Interface mutations in a minibinder against a Nitrososphaerota protein

The target is the plant O-methyltransferase dimerisation domain-containing protein from a Nitrososphaerota archaeon.

Target sequence: MSASSNISPEPIFQMITGFWVSKALMAAVELEVFTKISGKQATLQQLQDILEMEQRPTDVFATSLASLGLLKVTTENGRRLYSNSALADLFLDKNKSSYMGDIVTMFDKRLYKGWDKLVLALKTNKPVSGTKDKQTC

Starting binder sequence: MDIKELLEKFLDDPDKVTNDEILEYIEQVKKSGNKDDQKLLVIIVLLRLFQFFMDELGDEDLKKRMKKFSKLRLKSVMKKLS

The predicted pose of the binder on its target:
Amino acid sequence: MSASSNISPEPIFQMITGFWVSKALMAAVELEVFTKISGKQATLQQLQDILEMEQRPTDVFATSLASLGLLKVTTENGRRLYSNSALADLFLDKNKSSYMGDIVTMFDKRLYKGWDKLVLALKTNKPVSGTKDKQTC
Amino acid sequence: MDIKELLEKFLDDPDKVTNDEILEYIEQVKKSGNKDDQKLLVIIVLLRLFQFFMDELGDEDLKKRMKKFSKLRLKSVMKKLS
């Protein structure tokens, strides 16, 4: 029988919330989370102190980063400790030569705003918009 | 607390779900290696973050609509992952 009656909306939900992952990463780079805790293991309270943030925002933010694989959480001597994942330690700590956070910042501060104009750009792909004029090089 | 119990608690009142409960769930997902549980975990933690952000925006209509969205999404995902 038709499978169309069993179609889930979840793929659409995943698409429309995809920017949440991007914005969480971008916020973490702007806050310099991975640079500030580099080489450290931090309790939730210590993260609050380092990031200068209250408990609720720190809780929901740090657990989001942990679930995205950007922080790791260990338990030592009965305490929960946050630290950089290997991924974040290598690519999102400003003190590493492999730092890619400048690209993340460019996406956040320049490209995200510009994407509000995508429909306009699609509707107005005009030769007059400068494509012909500036492509002589 | 098992994952179903956590989800039901979250659906009832997201503010009742504690840091320790989320960290326990993170640990359980890491140990099991279950990819469906990992996807659900990411959904929950981002809904927690987004709920905080909605509370801070002060747009009550948007906050109400987003609470409805959160419930709809979690119920949809639970059907697929059970």

All structures and binding changes described here come from computational predictions of each variant's interface, not from measurements.

(1) The mutant L23Y/F52K/K80H is predicted to bind far more weakly than the starting design, which serves as the template. In that template, binder L23 lies against target T63, V73, R80 and Y82, binder F52 covers target R56, P57 and V60, and binder K80 only grazes target S8. The mutant cannot be placed reliably on the target, so its contacts are unknown. Crowding by the larger tyrosine, or repulsion between the new lysine and target R56, could be responsible.

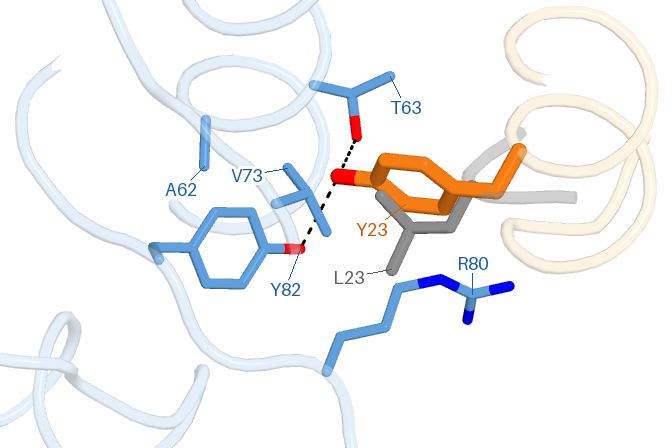
Binder mutation L23Y is shown with the old side chain in gray, the new one in orange, and target A62, T63, V73, R80 and Y82 in blue. Throughout, dashed lines are the polar contacts of just the one model drawn; the text counts only contacts that most of the models share.

(2) Combining E27R, R48L and R73F is predicted to destabilize the complex severely, and the template is unchanged. E27R removes a salt bridge to target R80. R48L gives up a salt bridge to target D59 and a hydrogen bond to T63, leaving only marginal contact with V60. R73F loses its pairing with target E10, although the ring rests on F13, Q14 and T17. Poorer charge complementarity is a plausible cause, but the individual bridges need not matter equally.

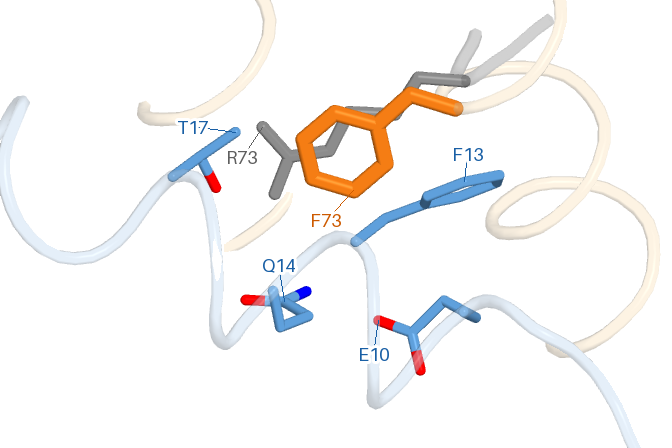
Binder mutation R73F is shown with target E10, F13, Q14 and T17.

(3) L41K, F50L and Q51L together are predicted to diminish binding greatly and are discarded. Binder K41 stays against target S67 and adds a hydrogen bond to its backbone, binder L50 still meets target W20, and Q51L loses only a faint contact with target R56. Elsewhere, binder N19 separates from target L44 and Y82, and binder L23 also leaves that tyrosine. The modest changes at the mutated sites do not explain so large an effect.

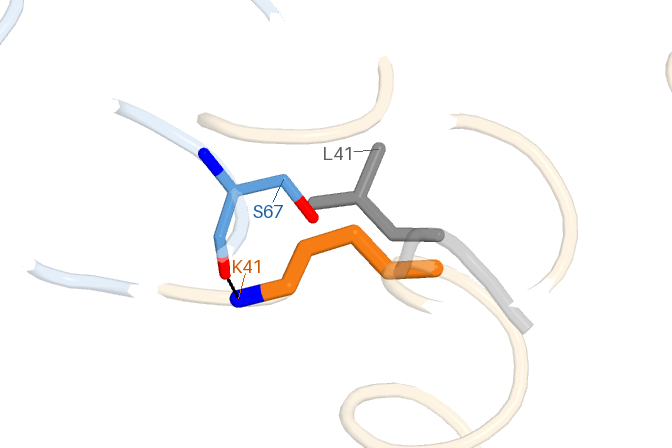
Binder mutation L41K is shown beside target S67.

(4) With N19H, I26T and F50M, predicted binding is essentially unchanged, so the template stays. Binder H19 keeps the hydrogen bond to target D59 but exchanges L44 and Y82 for V60 and T63. The hydroxyl of binder T26 can now hydrogen bond to target S67, and binder M50 maintains contact with target W20. The salt bridge from binder E27 to target R80 disappears, while binder E56 replaces D15 as a partner of target R56. These gains and losses may roughly cancel.

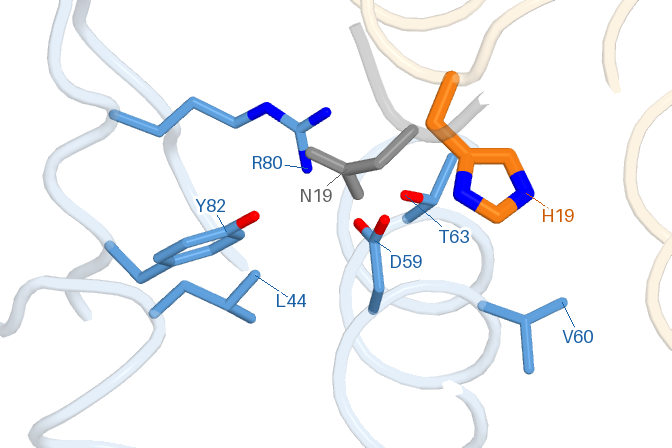
Binder mutation N19H is shown among target L44, D59, V60, T63, R80 and Y82.

(5) The mutant V42I/F50S/F52Y/S76I is predicted to strengthen binding and becomes the template. Binder I42, longer than valine, reaches target L68 as well as S67. S76I trades a hydrogen bond to target S8 for nonpolar contact with P9 and F13. Binder Y52 preserves the phenylalanine's contacts, and the small S50 still meets target W20, now joined by binder M66. Better burial of hydrophobic surface by the isoleucines is a reasonable explanation, although no mutation is tested alone.

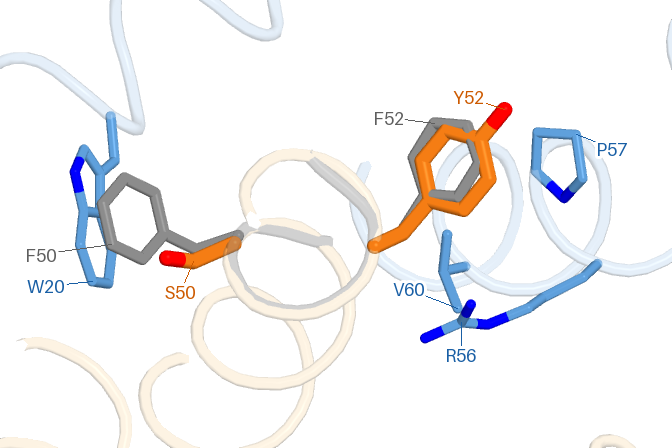
Binder mutations F52Y and F50S are shown with target W20, R56, P57 and V60.

(6) Adding L40I, M66Q and R73M to the new template is predicted to weaken binding sharply, and none is retained. Binder position 40 has no persistent target contact with either side chain. M66Q largely withdraws from target W20, while R73M keeps target F13 but loses the salt bridge to E10. Binder L41 also leaves target S67. The losses may act together, but the contacts do not identify a single cause.

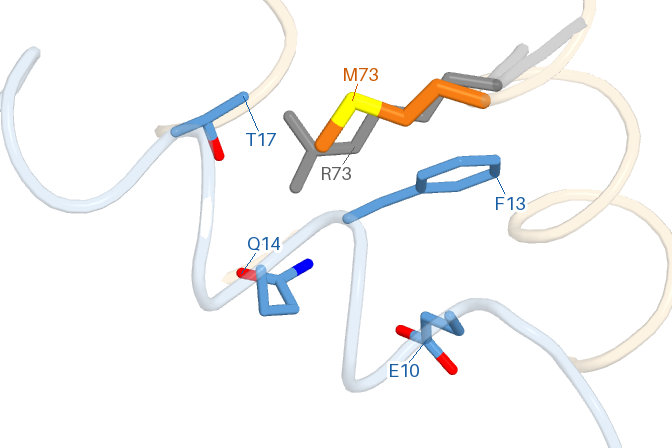
Binder mutation R73M is shown near target E10, F13, Q14 and T17.

(7) The combination D20N/L46V/R48E/L49R is predicted to destabilize the complex greatly and is set aside. D20N removes a salt bridge to target R80, whereas binder V46 remains on target W20. R48E abandons target D59, V60 and T63, and L49R abandons target F61. Both mutations appear chemically mismatched: one offers a carboxylate to an aspartate, and the other offers a charge to a hydrophobic patch.

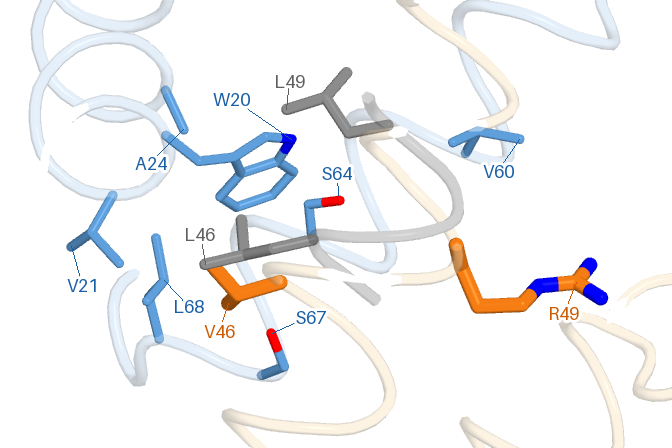
Binder mutations L46V and L49R are shown with target W20, V21, A24, V60, S64, S67 and L68.

(8) D12K, Q51R and M66N together are predicted to boost binding, and all three pass into the template. Binder position 12 has no lasting target contact before or after. Q51R turns a glancing contact with target R56 into a close approach of like charges, and M66N mostly releases target W20. The one added packing contact is between binder L49 and target V60. These contacts do not readily explain the improvement, which might instead arise within the binder's own fold.

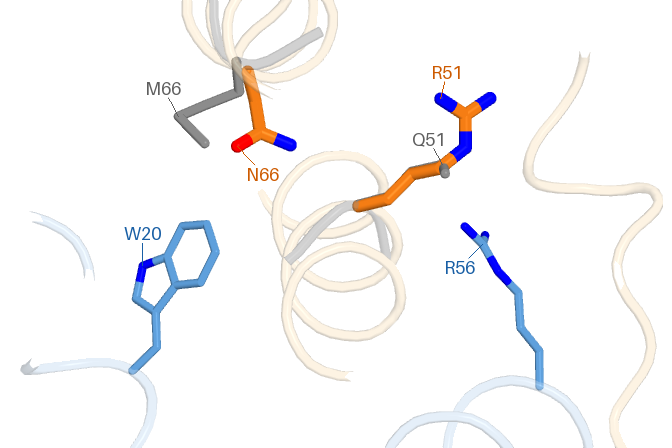
Binder mutations Q51R and M66N are shown with target W20 and R56.

(9) Relative to this template, N19Y/L23H/I42V/V77Y is predicted to diminish binding and is not kept. Binder Y19 lies over target D59, V60 and T63 but lacks the asparagine's hydrogen bonds to D59 and Y82. Binder H23 adds hydrogen bonds to target T63 and R80, binder V42 touches target S67 as well as L68, and binder Y77 settles against target E10. However, binder I22 loses target T63, binder E27 loses its salt bridge, and binder V45 loses its backbone hydrogen bond to target S64. The new contacts apparently fail to compensate.

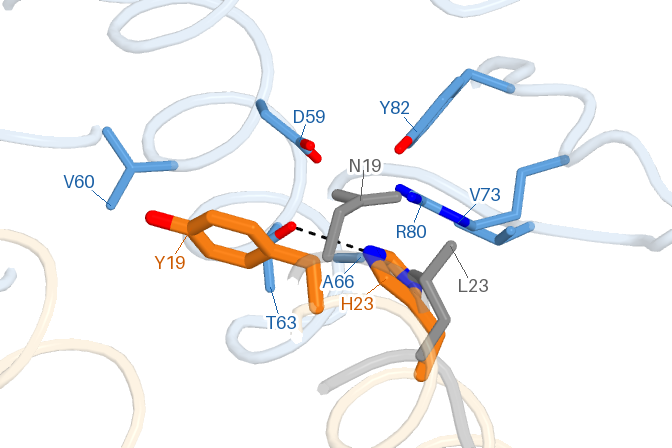
Binder mutations L23H and N19Y are shown among target D59, V60, T63, V73, R80 and Y82.

(10) Introducing L23I, L47M, R48Y and L49I is predicted to weaken binding greatly, leaving the template in place. R48Y retains contact with target V60 but forfeits the salt bridge to D59 and the hydrogen bond to T63. The conservative mutations also shed contacts: L23I loses target Y82, L49I loses target F61, and L47M only skims target W20. Like leucine and glutamate, tyrosine at binder position 48 accompanies a large decline, suggesting that the arginine's charge and reach matter.

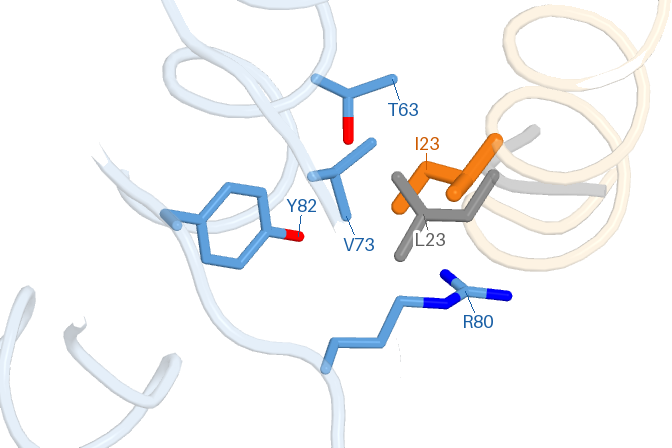
Binder mutation L23I is shown with target T63, V73, R80 and Y82.

(11) The mutant Y52M/D55Q/R73F is predicted to destabilize the complex strongly and is dropped. Binder M52 keeps target R56 and P57 but misses V60, which the aromatic ring reaches. D55Q reduces a salt bridge with target R56 to a hydrogen bond. R73F retains target F13 while losing E10 and T17, although binder K80 takes over the pairing with target E10. A looser hold on the surface around target R56 may contribute.

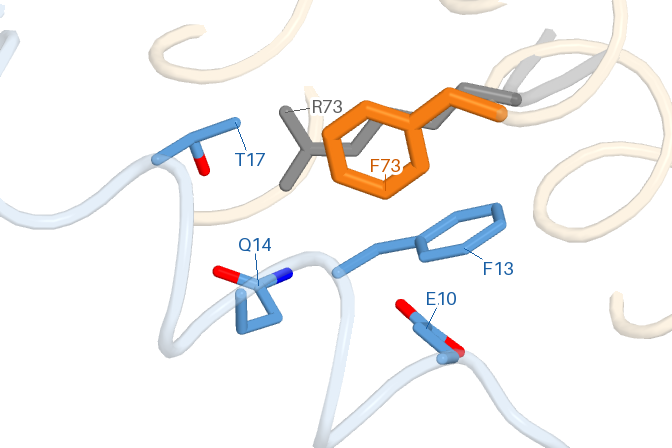
Binder mutation R73F is shown alongside target E10, F13, Q14 and T17.

(12) L41F, L46M, R51K and K80R are jointly predicted to weaken binding, so the template stands. Binder F41 remains on target S67, and binder M46 extends from target W20 to V21 and L68. R51K leaves a positive charge near target R56, and binder position 80 remains peripheral. Elsewhere, binder N19 loses target L44 and Y82, and binder L23 also loses the latter. Altered packing along the binder's third helix may shift its second helix, offsetting the local gains.

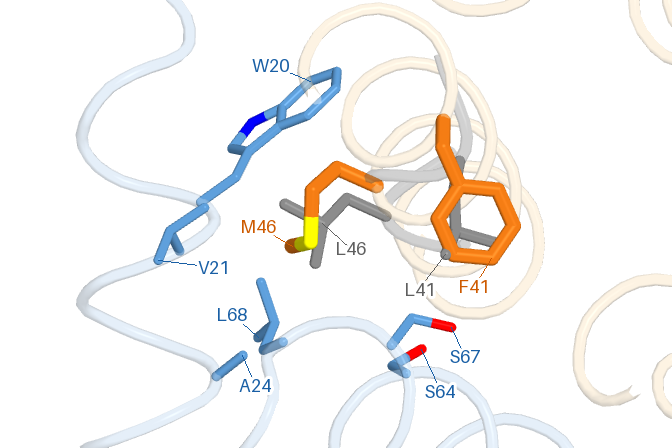
Binder mutations L46M and L41F are shown with target W20, V21, A24, S64, S67 and L68.

(13) The set V45A/L47F/D55E/L72I is predicted to diminish binding and is not carried forward. Binder A45 keeps the backbone hydrogen bond to target S64, but its methyl group does not reproduce valine's fit against target T63, S64 and S67. L47F and L72I leave only slight contact with target W20 and F13, respectively. Since D55E preserves the salt bridge to target R56, poorer packing seems the likelier cause.

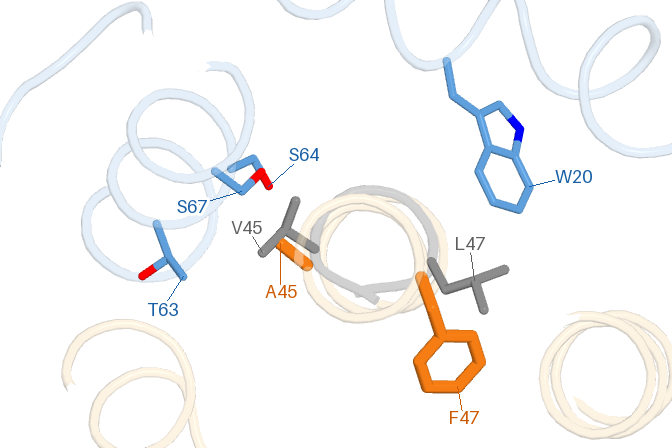
Binder mutations V45A and L47F are shown with target W20, T63, S64 and S67.

(14) With D15A, L41E, V45W and L72Q, the complex is predicted to be far less stable, and the template is retained. D15A removes only a fleeting contact with target R56, and binder E41 and Q72 still meet target S67 and F13, respectively. Binder W45 keeps target S64 and S67 but loses T63. Hydrogen bonds from binder N19 to target Y82 and from binder Q38 to the target S67 backbone also disappear. Tryptophan may be too bulky here, and the polar replacements may suit the leucine sites poorly.

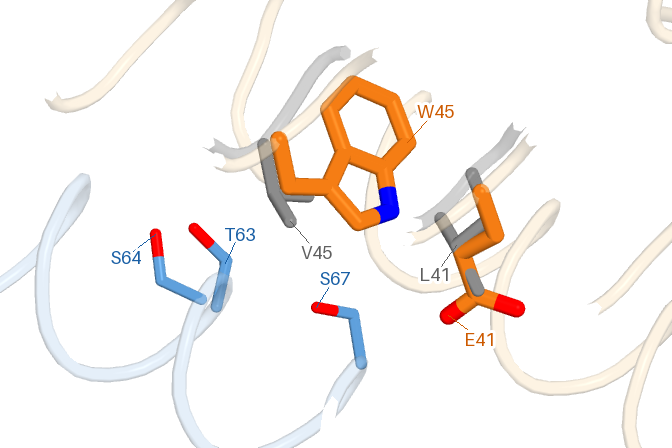
Binder mutations V45W and L41E are shown against target T63, S64 and S67.

(15) M54A, R73M and M78I are predicted to leave binding about the same and are not adopted. Binder positions 54 and 78 make no consistent target contact in either form. R73M keeps target F13 but loses E10 and T17. Binder I26 gains target A66 and S67, and binder I43 gains target Q14, while binder Q38 and V45 lose hydrogen bonds. The salt bridge to target E10 thus appears dispensable in this setting, which cautions against blaming its loss alone for mutants 2, 6 and 11.

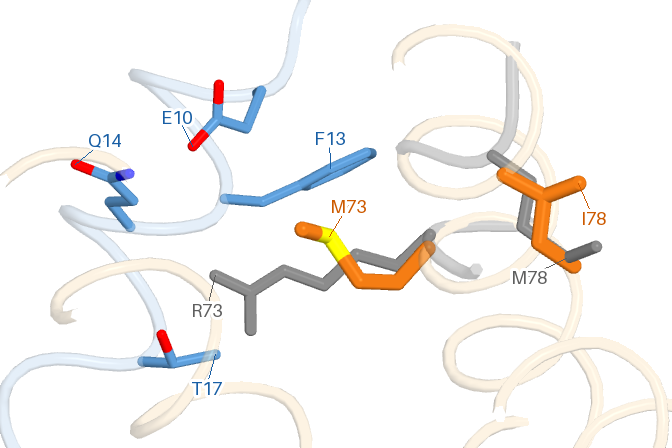
Binder mutations R73M and M78I are shown with target E10, F13, Q14 and T17.

(16) The mutant E24G/I42Y/F69L is predicted to weaken binding severely and is rejected. Binder position 24 stays at the fringe of target R80, and binder Y42 adds target V21 to its contact with L68. F69L loses target T17 and scarcely reaches F13, from which binder L72 and I76 also separate. Uncovering this aromatic side chain plausibly contributes, and glycine may additionally loosen the binder's second helix.

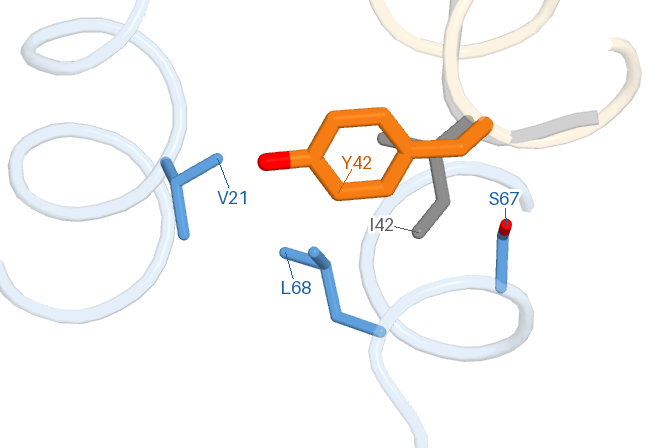
Binder mutation I42Y is shown with target V21, S67 and L68.

The best design overall is mutant 8, which carries D12K, V42I, F50S, Q51R, F52Y, M66N and S76I. It is predicted to bind far more strongly than the starting design, and its interface is modelled with confidence.

Final binder sequence: MDIKELLEKFLKDPDKVTNDEILEYIEQVKKSGNKDDQKLLIIIVLLRLSRYFMDELGDEDLKKRNKKFSKLRLKIVMKKLS

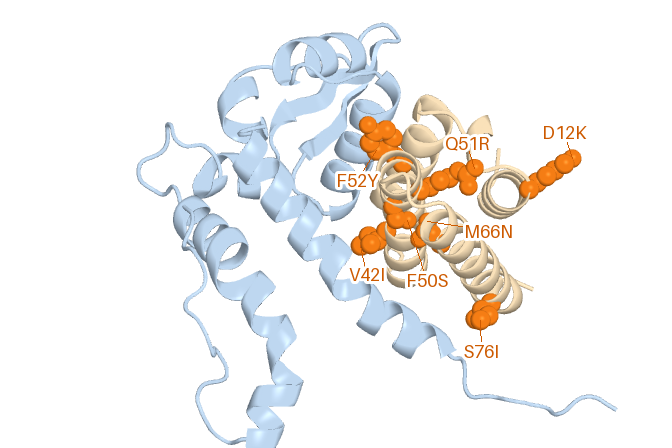
The final complex is shown with the target in pale blue, the binder in pale orange, and side chains that differ from the start as orange spheres.

Because every mutant combines several mutations, the preferences of this target are inferred. On the binder's third helix, the predictions favor arginine at 48 for target D59 and T63, leucine at 49 for target V60 and F61, and valine at 45 for target T63, S64 and S67. They also favor an aromatic ring at binder position 52 over target R56, P57 and V60, an acidic residue at 55 for target R56, and an aliphatic residue such as isoleucine at 42 for target L68. Binder L46 and L47 cover target W20, whereas binder position 50 need not be large.

On either side, the predictions favor binder F69, L72 and I76 as a hydrophobic cover for target F13, binder L23 against target V73 and Y82, and a side chain at binder position 19 that can hydrogen bond to target D59. Binder E27 and R73 complement target R80 and E10, though each salt bridge is absent from a mutant with unchanged predicted binding. The predictions argue against replacing binder R48, placing a charge at 49 or 52, making 45 much smaller or larger, and shrinking F69. New local contacts appear to be of little value when established ones are lost elsewhere.